# Minibinder design against the Pseudomonadaceae nucleoside diphosphate kinase regulator

Target sequence: MNKSPAIVMTRLDIQRLEKVMADIPAPLEMLEALEDEMLRARVIGHKQIASDVVTMNSTVRFVDEASDREFVLTLVYPDQAGRPGTISVLAPVGMALIGLKVGQSINWQGPAGRPLRLKIIDVLYQPEANGDFHL

Starting binder: MSELDKLIERLENDEEVADFLVSFLSRRFRRGTTLTREQKVNLFSNVLGVSPDYIRERPEELEKFIKLVEALKPYGDKLTKEDVIEAARIVRSQ

Predicted starting complex, target first:
């Protein structure tokens, strides 16, 4: 049974993620989890994606409904993570966010298997909406 | 026109789709990771540009895709687009 929300990703993000995943030393389980999200995504062109969808390098406001805590993070490639305000797409939270749109919620498995329920409140910056296709 | 015919057409006309399919299968075949039925539904629908439900509603077509994936496993990470197209032509005629 597929209860996960439909996600949308750009072809360009998928191509870039495939290249990054080929070169990154990460646990197989993390790589395959991201590959599975990419596989189930509805894929469209980067000039056609709606501005309220979380894409790579988007800055997202979201809430963890289990804790009622609100966050603002920029979703980044793994080599850009570790700076304040960023989250890697390979991290459990990052993987849960990609491809969701404002108003969608997702149940996800967080660090150490802790359950997460995340809801997208706003996409504060999306590269595609700003013509920033080179990031 | 069968769904494998449409897959062949997509692979011949869209190199990005072809590269995605070949790369995905090559990685999984090299690792020895078996694709679940649901993953095959998602893969087939992704390549065709249709919803997963469209594939679920066509189980005979999904079975042909499953046979295709099984036929391609021996190629491992040496899988090419041409291998996929040729195997798809054979499977669609069964």
């Amino acid at each position: 049974m597929n209860k996960s929300p439909a996600i949308v990703m750009t072809r360009l993000d998928i191509q870039r993620l495939e290249k990054v995943m080929a070169d990154i030393p990460a646990p197989l389980e993390m790589l395959e989890a991201l590959e599975d999200e990419m596989l189930r995504a509805r894929v469209i062109g980067h000039k056609q994606i709606a501005s309220d969808v979380v894409t790579m390098n988007s800055t997202v406001r979201f809430v963890d409904e289990a804790s009622d805590r609100e966050f603002v993070l920029t979703l980044v490639y793994p080599d850009q993570a570790g700076r304040p305000g960023t989250i890697s797409v390979l991290a459990p939270v990052g993987m849960a966010l990609i491809g969701l749109k404002v108003g969608q919620s997702i149940n996800w498995q967080g660090p150490a298997g802790r359950p997460l329920r995340l809801k997208i409140i706003d996409v504060l910056y999306q590269p595609e909406a700003n013509g920033d296709f080179h990031l | 026109m069968s769904e494998l015919d449409k897959l062949i057409e997509r692979l011949e006309n869209d190199e990005e789709v072809a590269d995605f399919l070949v790369s995905f299968l090559s990685r999984r075949f090299r690792r020895g990771t078996t694709l679940t039925r649901e993953q095959k539904v998602n893969l087939f629908s992704n390549v065709l540009g249709v919803s997963p439900d469209y594939i679920r509603e066509r189980p005979e077509e999904l079975e042909k895709f499953i046979k295709l994936v099984e036929a391609l496993k021996p190629y491992g990470d040496k899988l090419t687009k041409e291998d996929v197209i040729e195997a798809a032509r054979i499977v669609r005629s069964q």

All structures and binding changes here are computational predictions, not measurements.

## 1. p.Arg31Trp

Binder Arg31, on helix 2, lies against target Leu28 and forms salt bridges with Glu32 and Glu35. With tryptophan, predicted binding is about the same, so the starting design remains the current lead. The ring contacts target Leu28, Leu31, Glu32 and Glu35, and this broader packing may offset the lost charge pairing.

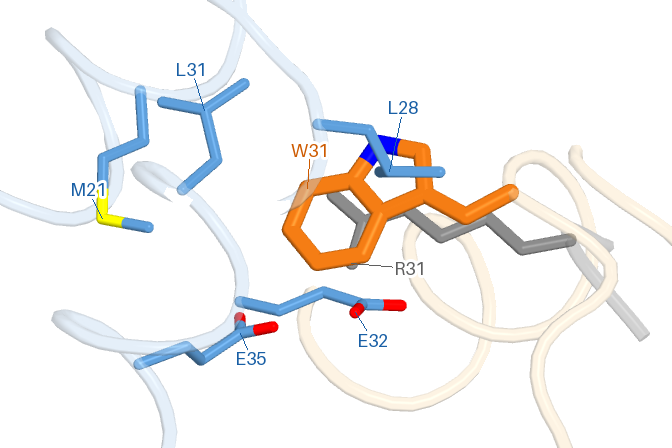
p.Arg31Trp near target Leu28, Leu31, Glu32 and Glu35, with the old side chain gray, the new one orange and target residues blue. Throughout, dashed lines are the polar contacts of just the one model drawn; only those that persist from model to model count as bonds in the text.

## 2. p.Arg31His

Histidine replaces the same arginine, the partner of target Glu32 and Glu35. This mutant is predicted to bind worse and is dropped. Its placement is uncertain, but histidine, short and mostly uncharged, probably supplies neither arginine's salt bridges nor tryptophan's broad surface.

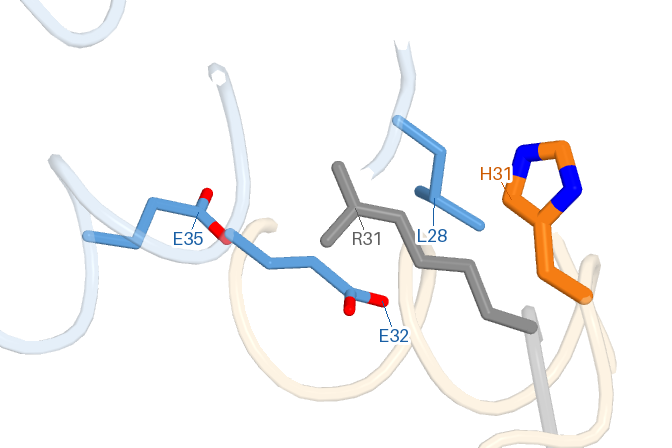
p.Arg31His beside target Leu28, Glu32 and Glu35.

## 3. p.Glu38Tyr

On helix 3, binder Glu38 only grazes target Asn2. Tyrosine leaves predicted binding essentially unchanged and is not kept. It merely brushes target Arg40, suggesting a position at the edge of the interface.

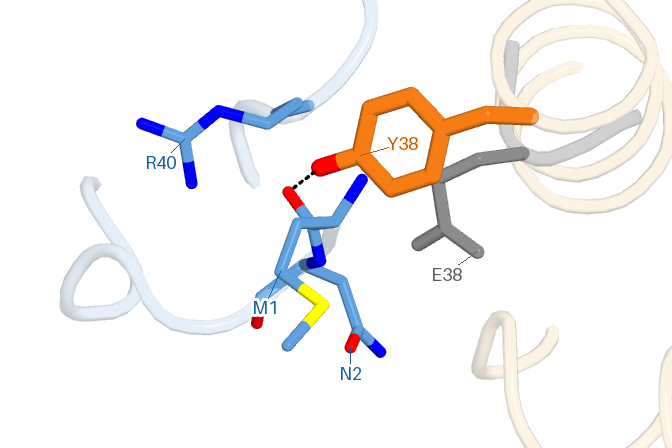
p.Glu38Tyr with target Met1, Asn2 and Arg40.

## 4. p.Glu38Met

The same glutamate, marginally touching target Asn2, becomes methionine. Predicted binding is level with the current lead, which stays. Methionine finds no lasting contact, consistent with this position contributing little.

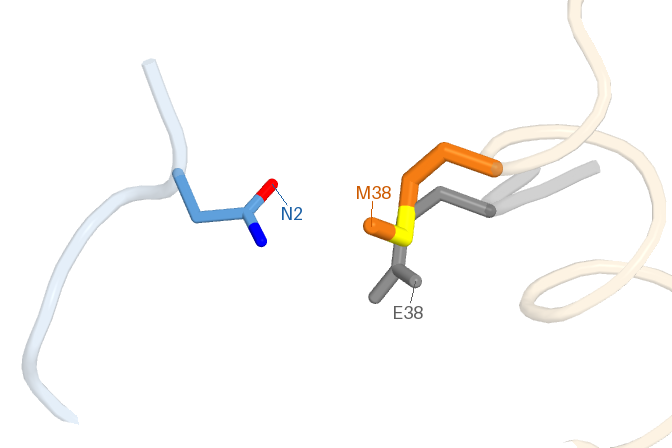
p.Glu38Met near target Asn2.

## 5. p.Ser23Arg

Binder Ser23, on helix 2, scarcely reaches target Glu18. The arginine mutant is predicted to bind better and becomes the current lead. Arg23 forms a salt bridge with that glutamate, so the gain likely comes from a long, positive side chain spanning a gap that serine cannot.

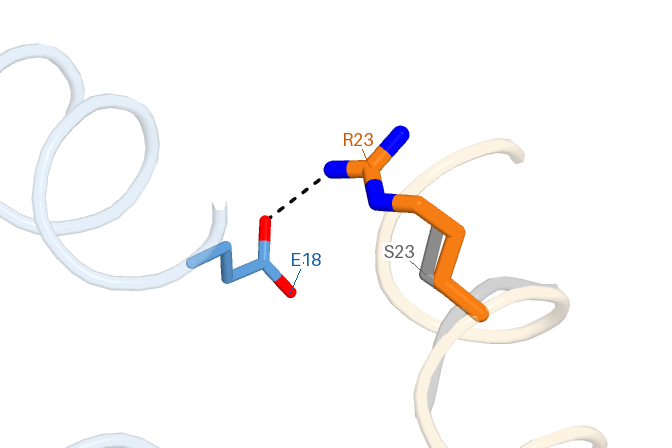
p.Ser23Arg beside target Glu18.

## 6. p.Arg31Trp

With Arg23 in place, tryptophan again replaces binder Arg31, which still contacts target Leu28, Glu32 and Glu35. The mutant is predicted to bind far worse and is discarded. No reliable bound arrangement emerges, so contacts cannot explain the contrast with mutant 1. Tolerance of a mutation can evidently depend on the surrounding sequence.

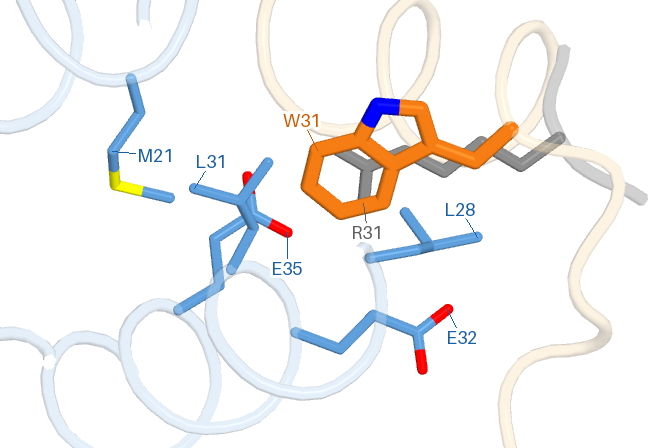
p.Arg31Trp among target Met21, Leu28, Leu31, Glu32 and Glu35.

## 7. p.Asn46Leu

Binder Asn46, on helix 3, hydrogen-bonds to the backbone of target Leu39. With leucine, the design is predicted to bind worse, so asparagine stays. Leu46 touches target Val43 and makes a backbone hydrogen bond to target Arg11, but its side chain cannot replace the amide's bond. That loss may matter, as may the lost salt bridges from binder Glu16 and Arg23 to target Arg11 and Glu18, respectively.

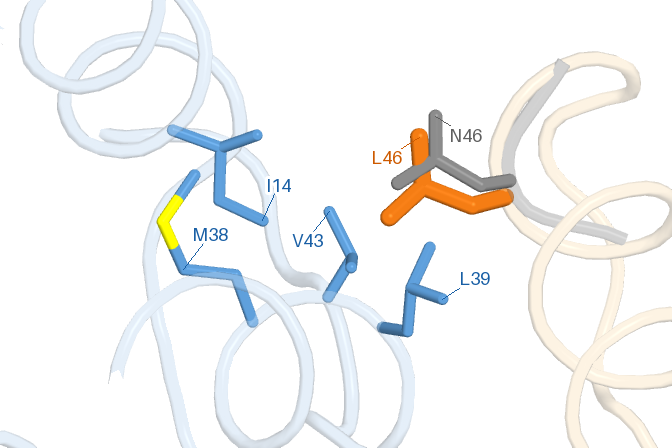
p.Asn46Leu near target Ile14, Met38, Leu39 and Val43, with the old binder overlaid on the new pose.

## 8. p.Glu16Asp

Binder Glu16, on helix 2, rests against target Arg11 and forms a salt bridge with it. Shortened to aspartate, it gives a mutant that is predicted to bind far better and takes over as the current lead. Asp16 still touches Arg11 but lacks the salt bridge, so the contacts do not explain the gain. Perhaps the shorter side chain fits more easily.

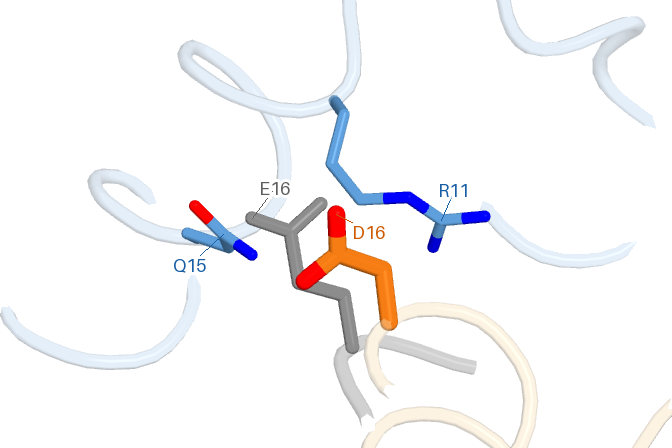
p.Glu16Asp with target Arg11 and Gln15.

## 9. p.Arg31Trp

Tryptophan now replaces Arg31 in a binder carrying Asp16 and Arg23, where the arginine still pairs with target Glu32 and Glu35. Predicted binding is far worse, and the current lead stands. As in mutant 6, the binder cannot be placed reliably, which suggests that designs with Arg23 depend on Arg31.

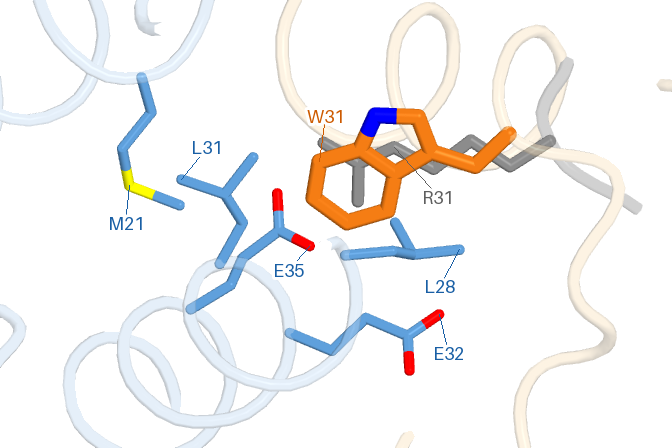
p.Arg31Trp alongside target Leu28, Leu31, Glu32 and Glu35.

## 10. p.Arg27His

From helix 2, binder Arg27 forms salt bridges with target Glu18 and Glu35. The histidine mutant is predicted to bind far worse and is rejected. His27 touches only target Ala22, and binder Arg23 also loses its bridge to Glu18. Histidine probably lacks the reach and charge to sustain this network.

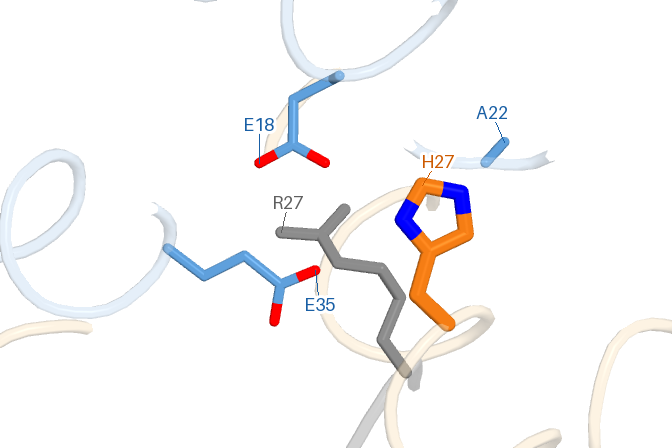
p.Arg27His near target Glu18, Ala22 and Glu35.

## 11. p.Phe24Val

The ring of binder Phe24, on helix 2, presses against target Glu35 and Leu39. Valine makes predicted binding far worse and is not retained. The complex is too uncertain to interpret, but a small, branched residue would plausibly leave a gap beside Leu39 and suit the helix less well.

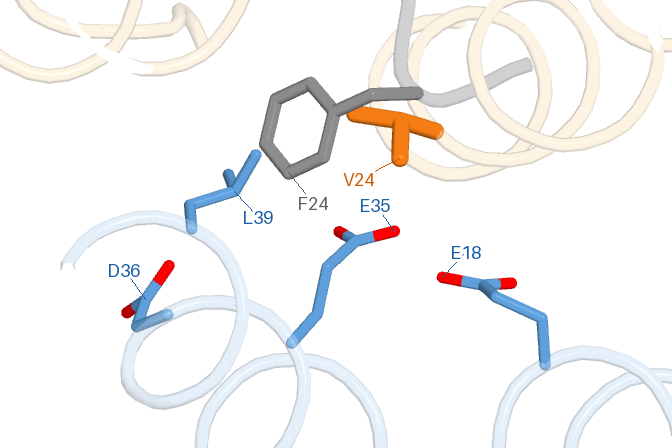
p.Phe24Val with target Glu18, Glu35, Asp36 and Leu39.

## 12. p.Arg31Pro

Proline takes the place of binder Arg31, which contacts target Leu28, Glu32 and Glu35. This mutant is predicted to bind far worse and is set aside. No trustworthy pose results. Proline removes the charge and, lacking a backbone amide hydrogen, may also distort helix 2.

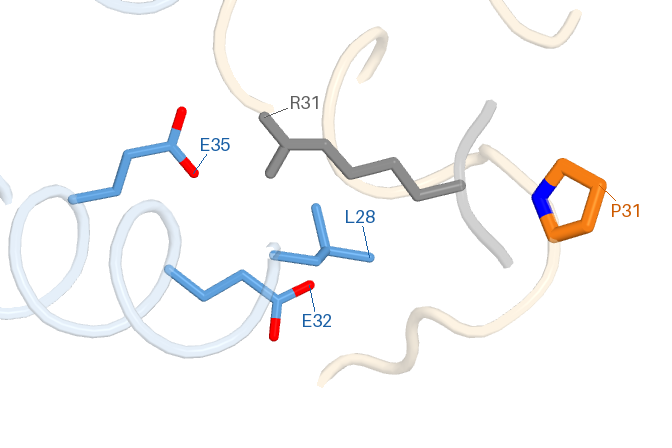
p.Arg31Pro beside target Leu28, Glu32 and Glu35.

## 13. p.Arg27Lys

Binder Arg27, bridging target Glu18 and Glu35, becomes lysine. The design is predicted to bind far worse, so arginine stays. Lys27 pairs only with Glu35. Elsewhere, binder Asn46 gains packing against target Leu39, but packing against target Arg11, Ile14 and Arg40 is lost. Charge alone seems insufficient: arginine's broad guanidinium group engages both glutamates, which neither lysine nor histidine manages.

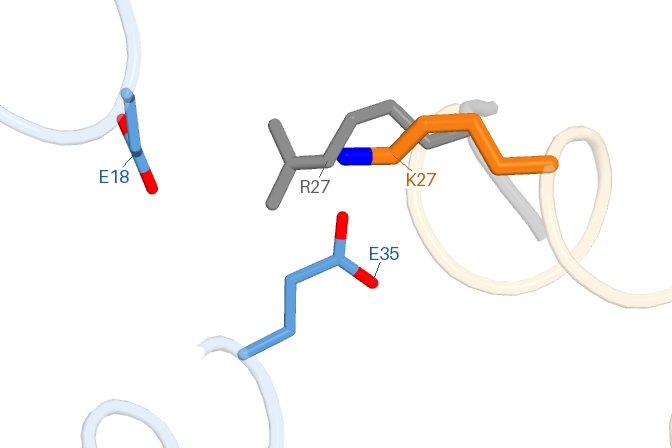
p.Arg27Lys with target Glu18 and Glu35.

## 14. p.Val17Lys

Binder Val17, on helix 2, makes only glancing contact with target Arg11. The lysine mutant is predicted to bind worse and is dropped. Lys17 has no steady partner, while binder Asp16 gains a salt bridge to Arg11 and binder Asn42 stops packing against target Arg40. An added positive charge near Arg11 may be unfavorable.

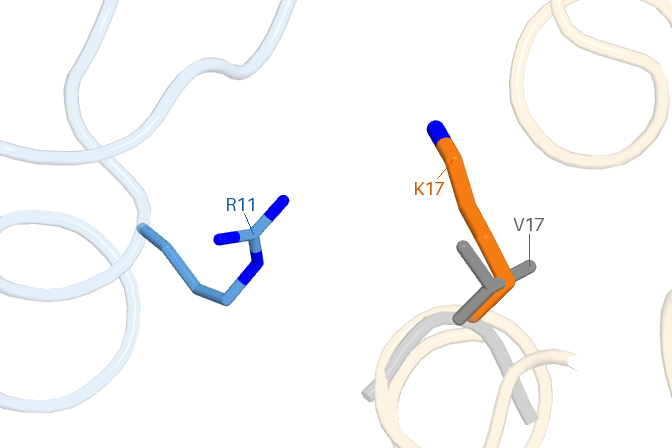
p.Val17Lys near target Arg11.

## 15. p.Asp16Tyr

Binder Asp16, resting against target Arg11, becomes tyrosine. Predicted binding is comparable, and the current lead keeps aspartate. Tyr16 contacts target Arg11, Gln15 and Val43. Binder Asp14 gains a salt bridge to Arg11, but binder Arg10 brings a like charge close to it, so gains and costs may cancel. An acid is apparently not essential at position 16.

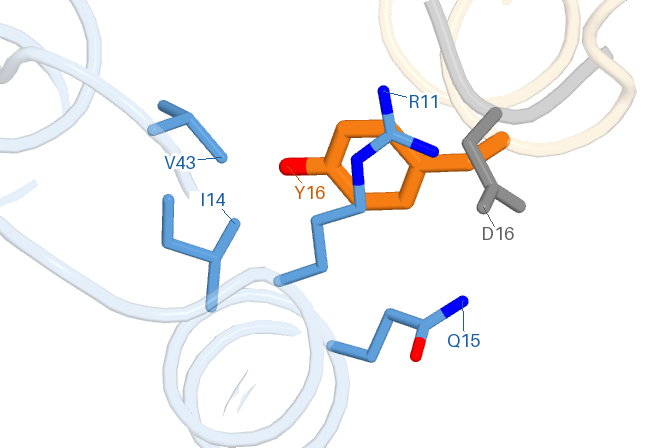
p.Asp16Tyr among target Arg11, Ile14, Gln15 and Val43.

## 16. p.Leu43Tyr

Binder Leu43, on helix 3, makes a hydrophobic contact with target Leu39. With tyrosine, the binder is predicted to bind far worse, and leucine is retained. The prediction yields no dependable interface, though a larger ring with a polar hydroxyl could well crowd this nonpolar patch.

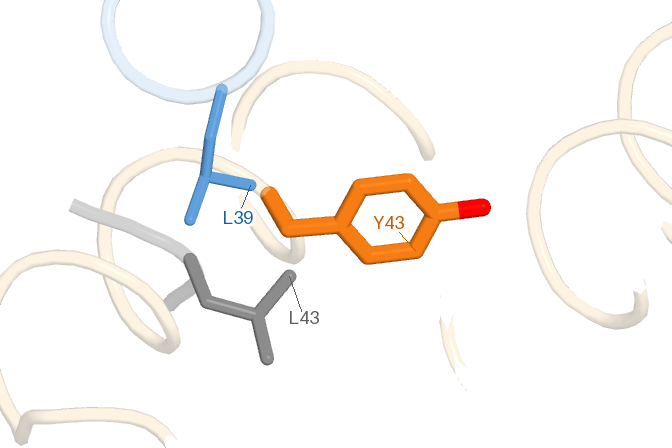
p.Leu43Tyr beside target Leu39.

## 17. p.Asn42Arg

Binder Asn42, on helix 3, sits against target Leu39 and Arg40. The arginine mutant is predicted to bind far worse and is not adopted. Arg42 keeps those neighbors, but binder Arg23 and Arg27 lose their salt bridges to target Glu18. Extra bulk and positive charge beside Arg40 may shift the binder.

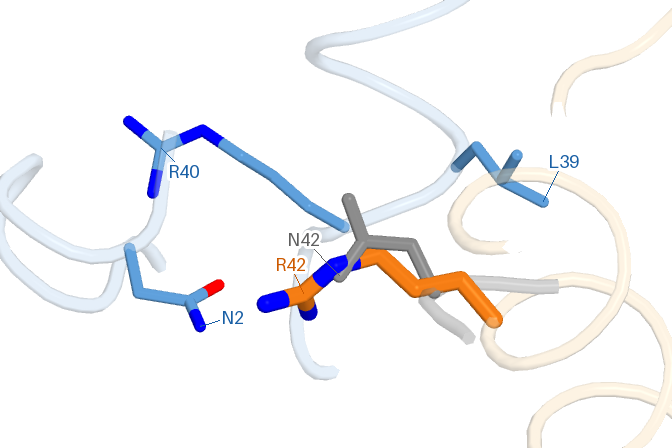
p.Asn42Arg with target Asn2, Leu39 and Arg40.

## Final design and what the target favors

The best design carries p.Ser23Arg and p.Glu16Asp. Its interface is modelled with confidence, and it is predicted to bind far better than the starting binder.

Final binder: MSELDKLIERLENDEDVADFLVRFLSRRFRRGTTLTREQKVNLFSNVLGVSPDYIRERPEELEKFIKLVEALKPYGDKLTKEDVIEAARIVRSQ

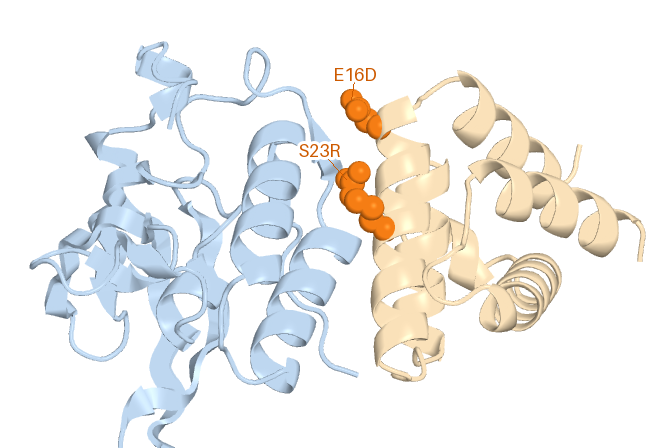
The final complex, with the target pale blue, the binder pale orange and the side chains that differ from the start as orange spheres.

The predictions favor arginines along binder helix 2, facing the target's acidic residues: Arg23 to Glu18, Arg27 to Glu18 and Glu35, and Arg31 to Glu32 and Glu35. Binder Arg28, never mutated here, also pairs with target Glu32, Glu35 and Asp36.

Around target Leu39, they favor fitted hydrophobic side chains, with binder Phe24 and Leu43 joined by the untested Phe20. Small neutral amides suit binder positions 42 and 46, the latter bonding to the target backbone. At binder position 16, aspartate is preferred to glutamate and tyrosine does about as well, while position 38 tolerates both substitutions tried.

In the binder, the predictions discourage replacing Arg27, even with lysine, or replacing Arg31 once Arg23 is present. They also weigh against shrinking Phe24, enlarging Leu43, removing the Asn46 amide, and putting positive charge at positions 17 or 42, near target Arg11 and Arg40.